# Minibinder substitutions against a bacterial DJ-1/PfpI family protein

Target, a bacterial DJ-1/PfpI family protein: MNKPLLGQKIAVLVASGFSEKDLVLTQKQLMAAGAEMKIVSMNKGLVNSWNGQGWGLNFAADMALNETLAADFTMLLVPGGQRSIDKLKMTAHTKRIFKGFMMAEKPVAMFDEALELMDFSEMGEGYMVSGSEAMKEAMVARGAEWSDEMVSVSNNMITVRSDAENTEEGAIEVIKFFMESVSSSEPETLAA

Starting binder: DIAEARLKKIFKLAYKYLKKGDPDSDDEAKQYYQVAVNYAKLFIDLSKEEVKKLYKKFVKENQ

Modelled complex:
């Protein structure tokens, strides 16, 4: 398959301060695989990333949270970055969108602090998760299982805890997860 | 292709503010142009000079 993500629409949920590496390391390969990617943020327009040491590049947000429906997308990508996640948690629209993906069991990828959206949405039971270590206690209280591995794949979700010595591994696993999710979800197309 | 279509959308944003001509809009236009340069470098493998050429053509065609 030359374009394994053809027809897929990925929502990228960010606010200013999102971890630049999580988007930069994933976007090129996801687009090369045929996915359409839309950056969703607090407002349309400029959104500024965090490059690990300071403010990084500007990106163009395609859609505002308040005009975004989970139904219009097939997959969700949530970069880490404490500043970004803190801002996203200031509006109920984030919870609405996130729950829309989760209730529909659409593929969801979350880096590091993005796991806070699970707690923000009052979800956890039935999931094994990884992510920012600060979230362990809260996630266990939600009924989730905590993984000590860098990457945890559980149901429709992949969660990643980034490692400064191995920054690319999590992104590679996220790309693979999205590609494999399409293959396993289309068994009836073989007749054609 | 999807990547080239997105670059054109960013060009439209840069040009939208360039057309307004007031000082605040000029700053926005510069910021969106830089977004286009960074996007093209990271995701399309185009140089700053190649992007400059493409943007000049875009502006000319949209006057």
């Amino acid at each position: 398959m030359n374009k394994p993500l053809l027809g897929q629409k990925i929502a990228v949920l960010v606010a200013s301060g999102f971890s630049e590496k999580d988007l930069v390391l994933t976007q090129k390969q996801l687009m090369a695989a045929g996915a359409e990617m839309k950056i969703v943020s607090m407002n349309k327009g400029l959104v500024n990333s965090w490059n690990g040491q300071g403010w990084g590049l500007n990106f163009a947000a395609d859609m505002a949270l308040n005009e975004t429906l989970a139904a219009d997308f097939t997959m969700l990508l949530v970069p880490g970055g404490q500043r970004s996640i803190d801002k996203l948690k200031m509006t109920a629209h984030t919870k609405r969108i996130f729950k829309g993906f989760m209730m529909a069991e659409k593929p969801v990828a979350m880096f590091d602090e993005a796991l806070e959206l699970m707690d923000f949405s009052e979800m956890g039971e039935g999931y094994m998760v990884s992510g920012s270590e600060a979230m362990k206690e809260a996630m266990v209280a939600r009924g989730a299982e905590w993984s000590d591995e860098m990457v945890s794949v559980s149901n429709n979700m992949i969660t990643v805890r980034s490692d400064a010595e191995n920054t690319e591994e999590g992104a590679i696993e996220v790309i693979k997860f999205f590609m494999e999710s399409v293959s396993s979800s289309e068994p009836e197309t073989l007749a054609a | 292709d999807i990547a080239e279509a997105r670059l054109k959308k960013i060009f439209k944003l840069a040009y939208k503010y360039l057309k307004k001509g007031d000082p605040d809009s000029d700053d926005e236009a510069k910021q969106y142009y830089q977004v286009a340069v960074n996007y093209a470098k990271l995701f399309i493998d185009l140089s700053k000079e190649e992007v400059k050429k493409l943007y000049k053509k875009f502006v000319k065609e949209n006057q």

All structures and binding outcomes here are computed predictions, not laboratory measurements.

## Helix 1 and the target's D62

Problem: In predicted binding, is the variant with I2->P, L18->Y and K57->E an improvement or a regression over the starting binder?

Solution: Neither; it performs about on par, and the parent stays. Binder I2 only grazes target G34, A35 and E36, and proline gives that up. Binder positions 18 and 57 make no lasting contact before or after. Binder N38 also leaves target L57, at no evident cost.

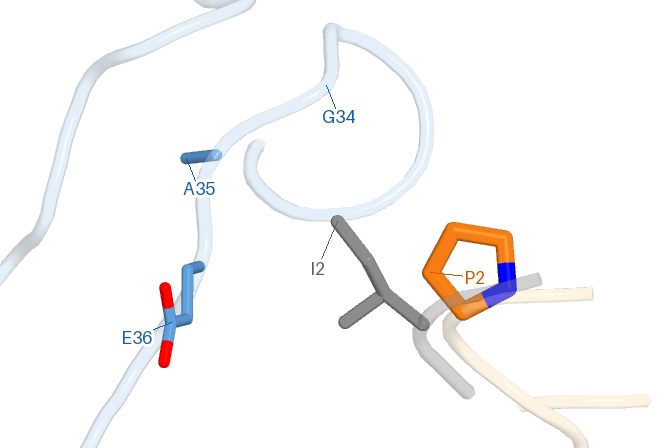
I2->P near target G34, A35 and E36, with the old side chain gray, the new one orange and target residues blue. Each close-up shows one of several predicted models, with close polar atoms joined by dashes; the text follows the consensus of the predictions, so the two can differ.

Problem: Does predicted binding survive I2->K, R6->W and F43->L intact?

Solution: No, it weakens sharply, with no reliable placement on the target. Tryptophan cannot reproduce binder R6's salt bridge to target D62, and R6's hydrogen bond to the target A60 backbone is also at stake. Leucine offers target V24, Q27 and K28 less surface than binder F43 does. Either change could contribute, as could the new lysine.

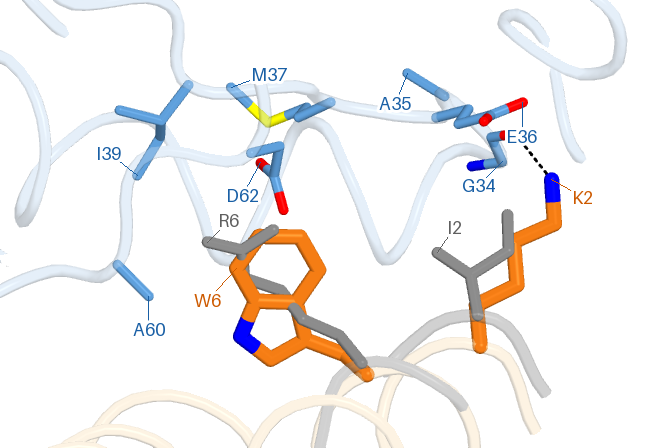
R6->W and I2->K with target G34, A35, E36, A60 and D62.

## Position 43 and the target helix

Problem: How do R6->Q, Q31->I and F43->Y change predicted binding?

Solution: They boost it, and this variant becomes the parent. Binder Y43 hydrogen-bonds to target Q27 and lies against K28 and M31, plausibly because it adds a polar tip to an aromatic ring. Binder Q6 holds target D62 by a hydrogen bond instead of a salt bridge, binder I31 keeps the contact with target L46, and binder I2 gains target M31. No single substitution can claim the credit.

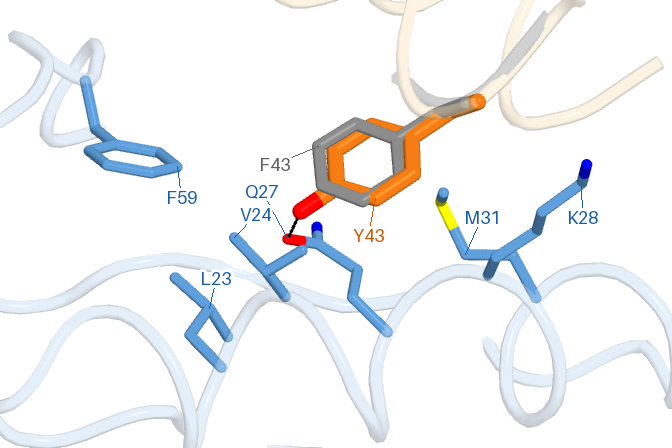
F43->Y with target V24, Q27, K28 and M31.

Problem: Keep, cut or indifferent on K9->R with Y43->F?

Solution: Cut; predicted binding worsens. Binder R9 forms a salt bridge with target D62, where K9 sat near the like-charged target K38. Binder F43 reaches target F59 but loses the hydrogen bond to Q27, while binder I2 slips off target M31 and G34. These losses appear to outweigh the gains.

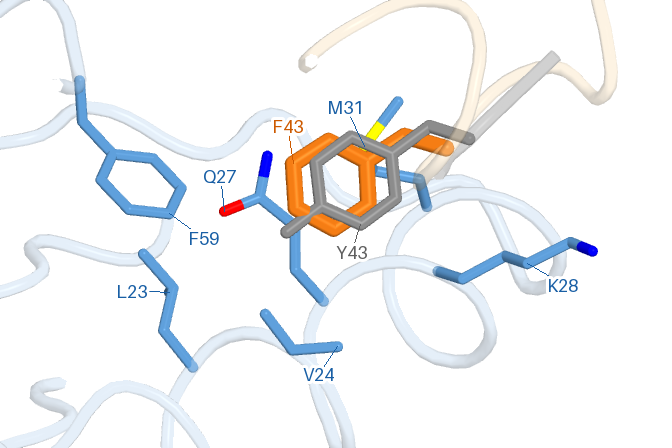
Y43->F with target Q27, K28, M31 and F59.

Problem: Should I2->P, K9->R and Y43->F go into affinity maturation together?

Solution: No; they are predicted to undermine binding. The hydrogen bond to target Q27 disappears again, and this time binder R9 stays near target K38 without a salt bridge. Binder P2 merely brushes target A35 and E36, whereas I2 rests on M31, G34 and A35.

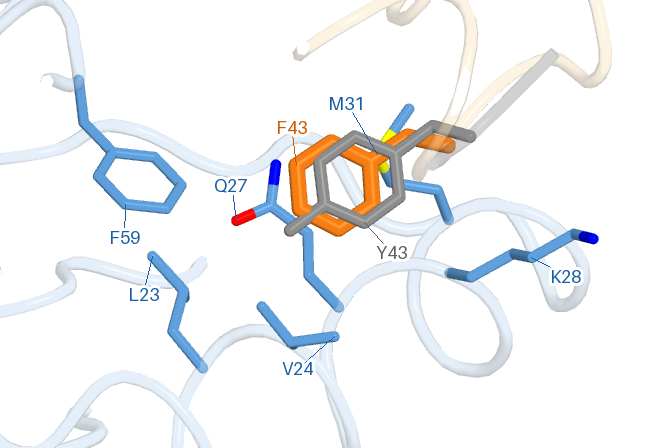
Y43->F beside target Q27, K28, M31 and F59.

## Helix 2 along the target's strands

Problem: If built, would a variant with E28->D, V35->M and L42->K beat the parent at binding?

Solution: Probably not; it is predicted to fall far short, without a dependable binding position. Binder V35 sits against target N58 and F59, where a longer methionine may not fit. Lysine puts a charge where binder L42 meets the nonpolar target V24. Binder E28 only skims target L46, so shortening it seems a less likely cause.

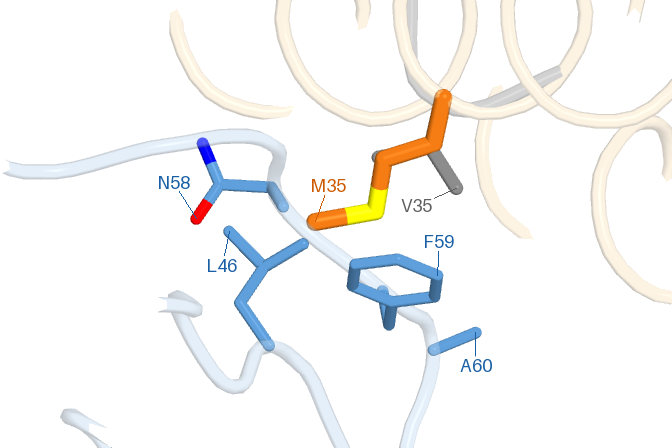
V35->M, laid onto the parent's pose, with target L46, N58, F59 and A60.

Problem: Are K9->R, L13->T and I31->Q a predicted improvement or a regression?

Solution: An improvement, and this variant is the new parent. Binder R9 remains near target K38, T13 drops a faint contact with target A60, and the restored binder Q31 touches target L46 as isoleucine did. These contacts do not explain the gain, though they suggest position 31 need not be hydrophobic.

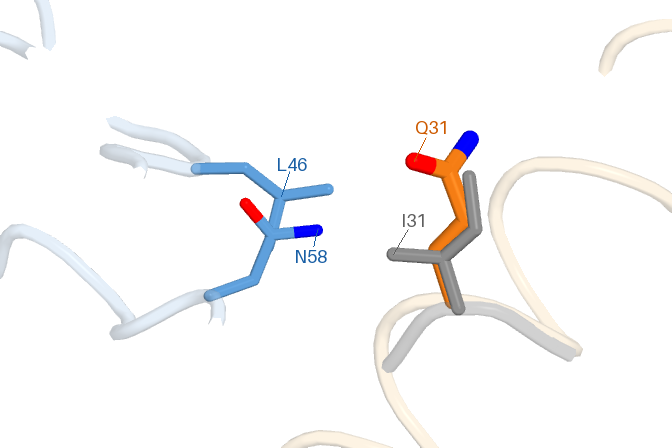
I31->Q with target L46 and N58.

Problem: Does predicted binding come through Q31->F, Y32->I and N38->T intact?

Solution: No, it falls steeply, and the model cannot place the binder with confidence. Binder Y32 covers target G45 and L46, and isoleucine may be a poor replacement for its flat ring. Phenylalanine could crowd target L46, while threonine alters the residue facing target L57. Their effects cannot be separated.

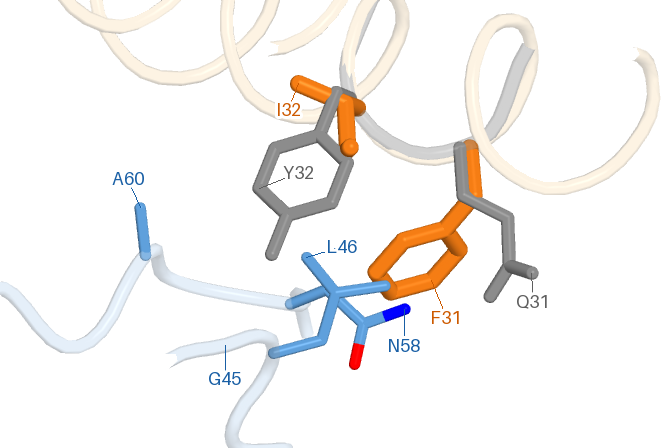
Y32->I and Q31->F, laid onto the parent's pose, with target G45, L46, N58 and A60.

## Around the target's K28 and M31

Problem: What do Q6->D, Y43->F and D45->E do to predicted binding?

Solution: They erode it severely. Binder D6 loses the hydrogen bond to target D62, probably because the two carboxylates repel, and only grazes target M31 and M37. Binder F43 cannot hydrogen-bond to target Q27, and binder I2 and A3 leave target M31. Binder E45 preserves the salt bridge to target K28, making it the least likely culprit.

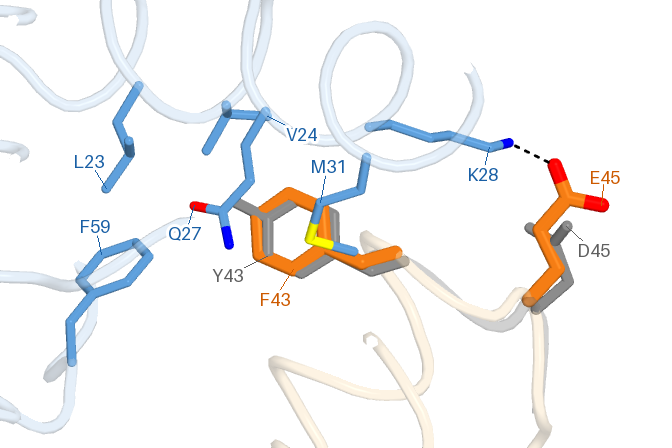
Y43->F and D45->E with target Q27, K28 and M31.

Problem: What is the call on Y39->F with A40->G: keep, cut or indifferent?

Solution: Keep; predicted binding improves, and this variant becomes the parent. Binder residue 39 rests on target M31 with either ring, and shedding the hydroxyl may suit that nonpolar partner. Binder position 40 has no lasting target contact either way. The unchanged contacts leave the cause uncertain.

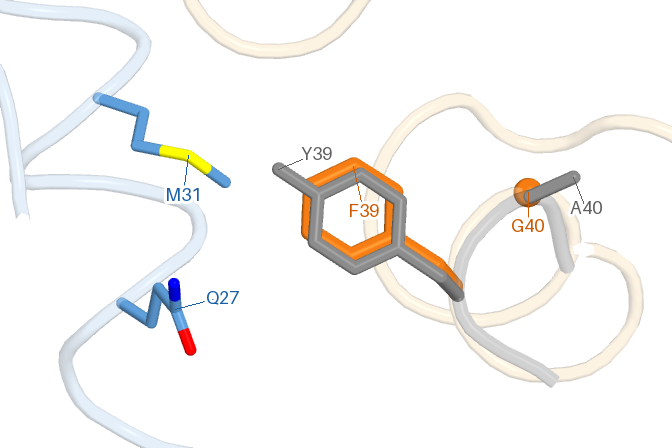
Y39->F and A40->G with target Q27 and M31.

Problem: Do A3->F and L42->N belong in an affinity-maturation round?

Solution: No; predicted binding drops drastically, and no trustworthy complex emerges. Binder A3 lies against target M31, possibly with no room for a ring. Asparagine replaces the leucine against target V24 with a shorter, polar side chain that is likely a poor match.

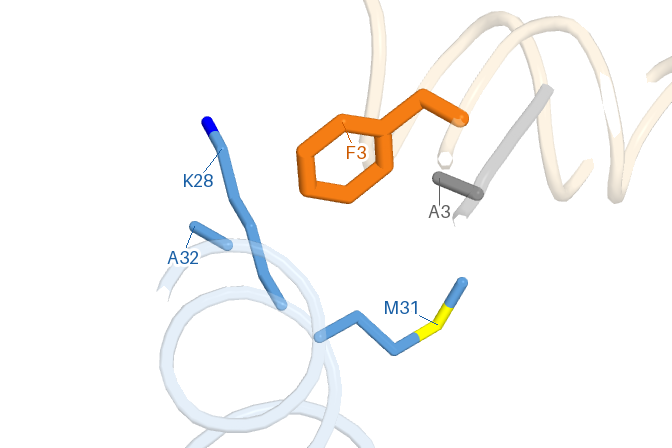
A3->F with target K28, M31 and A32.

Problem: Would a variant carrying D1->L, R9->L and Y43->Q outbind the parent?

Solution: Probably not; it is predicted to be far weaker, with no settled position. Glutamine can hydrogen-bond but lacks the ring that binder Y43 lays against target Q27, K28 and M31. Binder D1 has no lasting contact to lose, and removing binder R9's charge near target K38 offers no rescue.

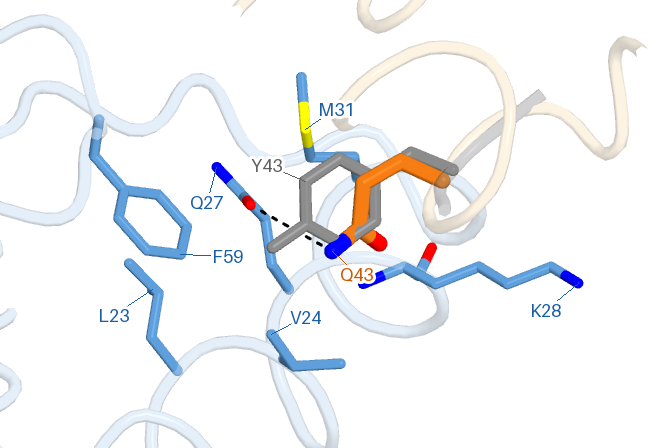
Y43->Q with target Q27, K28 and M31.

## Across both binding helices

Problem: Is the Q6->P, Q31->E variant a predicted improvement or a regression?

Solution: A large regression. Binder P6 loses target D62, and binder I2 and A3 lose target M31, consistent with proline distorting helix 1. Binder E31 keeps target L46 and adds a hydrogen bond to N58, and binder R9 gains a salt bridge to target D62, but these do not compensate.

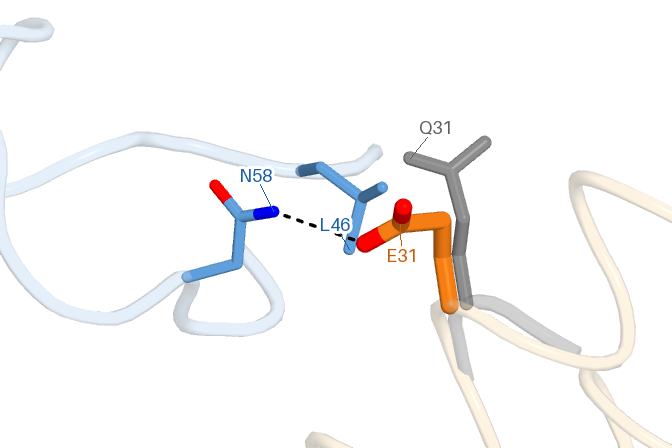
Q31->E with target L46 and N58.

Problem: Does predicted binding survive I2->P, F39->Y and Y43->F?

Solution: Not intact; it weakens. Binder P2 touches only target A35, where I2 also reaches M31, G34 and E36. Binder Y39 still meets target M31. Binder F43 trades target M31 for V24 and F59 and loses the hydrogen bond to Q27, a loss shared by every Y43->F variant.

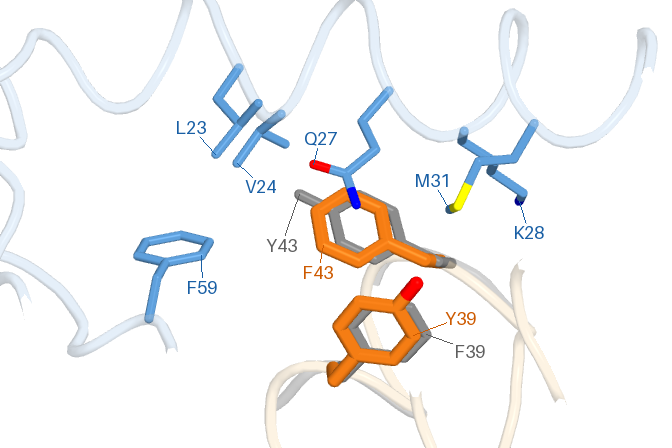
Y43->F and F39->Y with target V24, Q27, K28, M31 and F59.

Problem: How do N38->T, L42->I and D45->N affect predicted binding?

Solution: They erode it heavily. Binder I42 only skims target V24, K28 and L57, whereas leucine sits firmly on V24, so shape may matter as much as hydrophobicity. Binder N45 reduces the salt bridge with target K28 to a hydrogen bond. Binder T38 retains target L57.

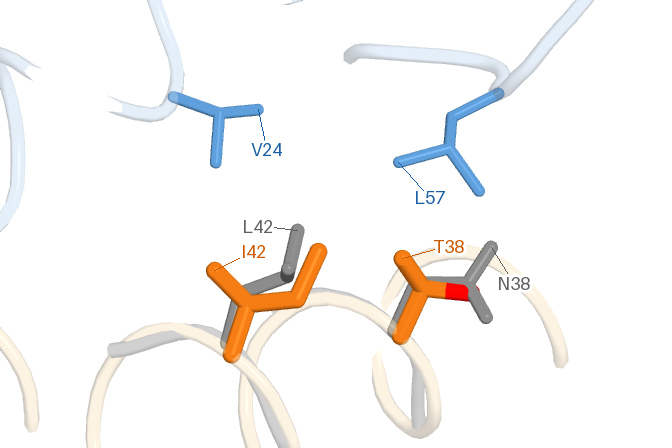
L42->I and N38->T with target V24 and L57.

## What the target wants

The best design carries R6->Q, K9->R, L13->T, Y39->F, A40->G and F43->Y, and is predicted to bind far better than the start.

Its sequence: DIAEAQLKRIFKTAYKYLKKGDPDSDDEAKQYYQVAVNFGKLYIDLSKEEVKKLYKKFVKENQ

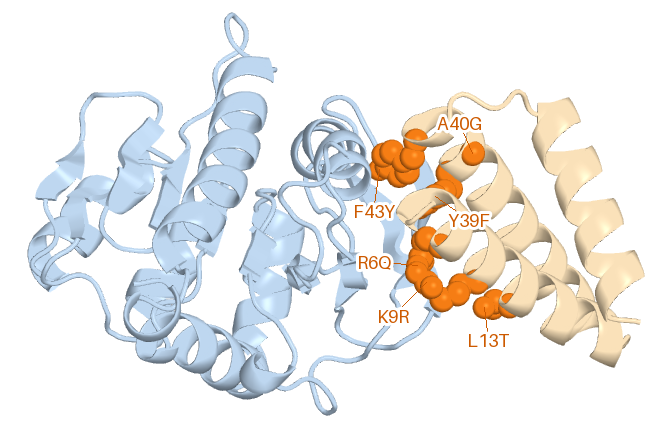
The whole final complex, with the target pale blue, the binder pale orange and side chains that differ from the start as orange spheres.

Because substitutions always come in groups, these preferences are inferences. Against the target helix, the predictions favor tyrosine at binder position 43, pairing a ring with a hydrogen bond to Q27. They also favor leucine at 42 against V24, an acid at 45 for K28, and nonpolar I2, A3 and F39 around M31.

Along the target's strands, they favor binder Y32 over G45 and L46, a compact V35 against N58 and F59, and Q31 and N38 beside L46 and L57. Binder position 6 suits a hydrogen-bond donor for target D62, such as glutamine.

The predictions argue against aspartate, proline or tryptophan at binder position 6, extra bulk at 3 or 35, and replacing Y32, L42 or Y43.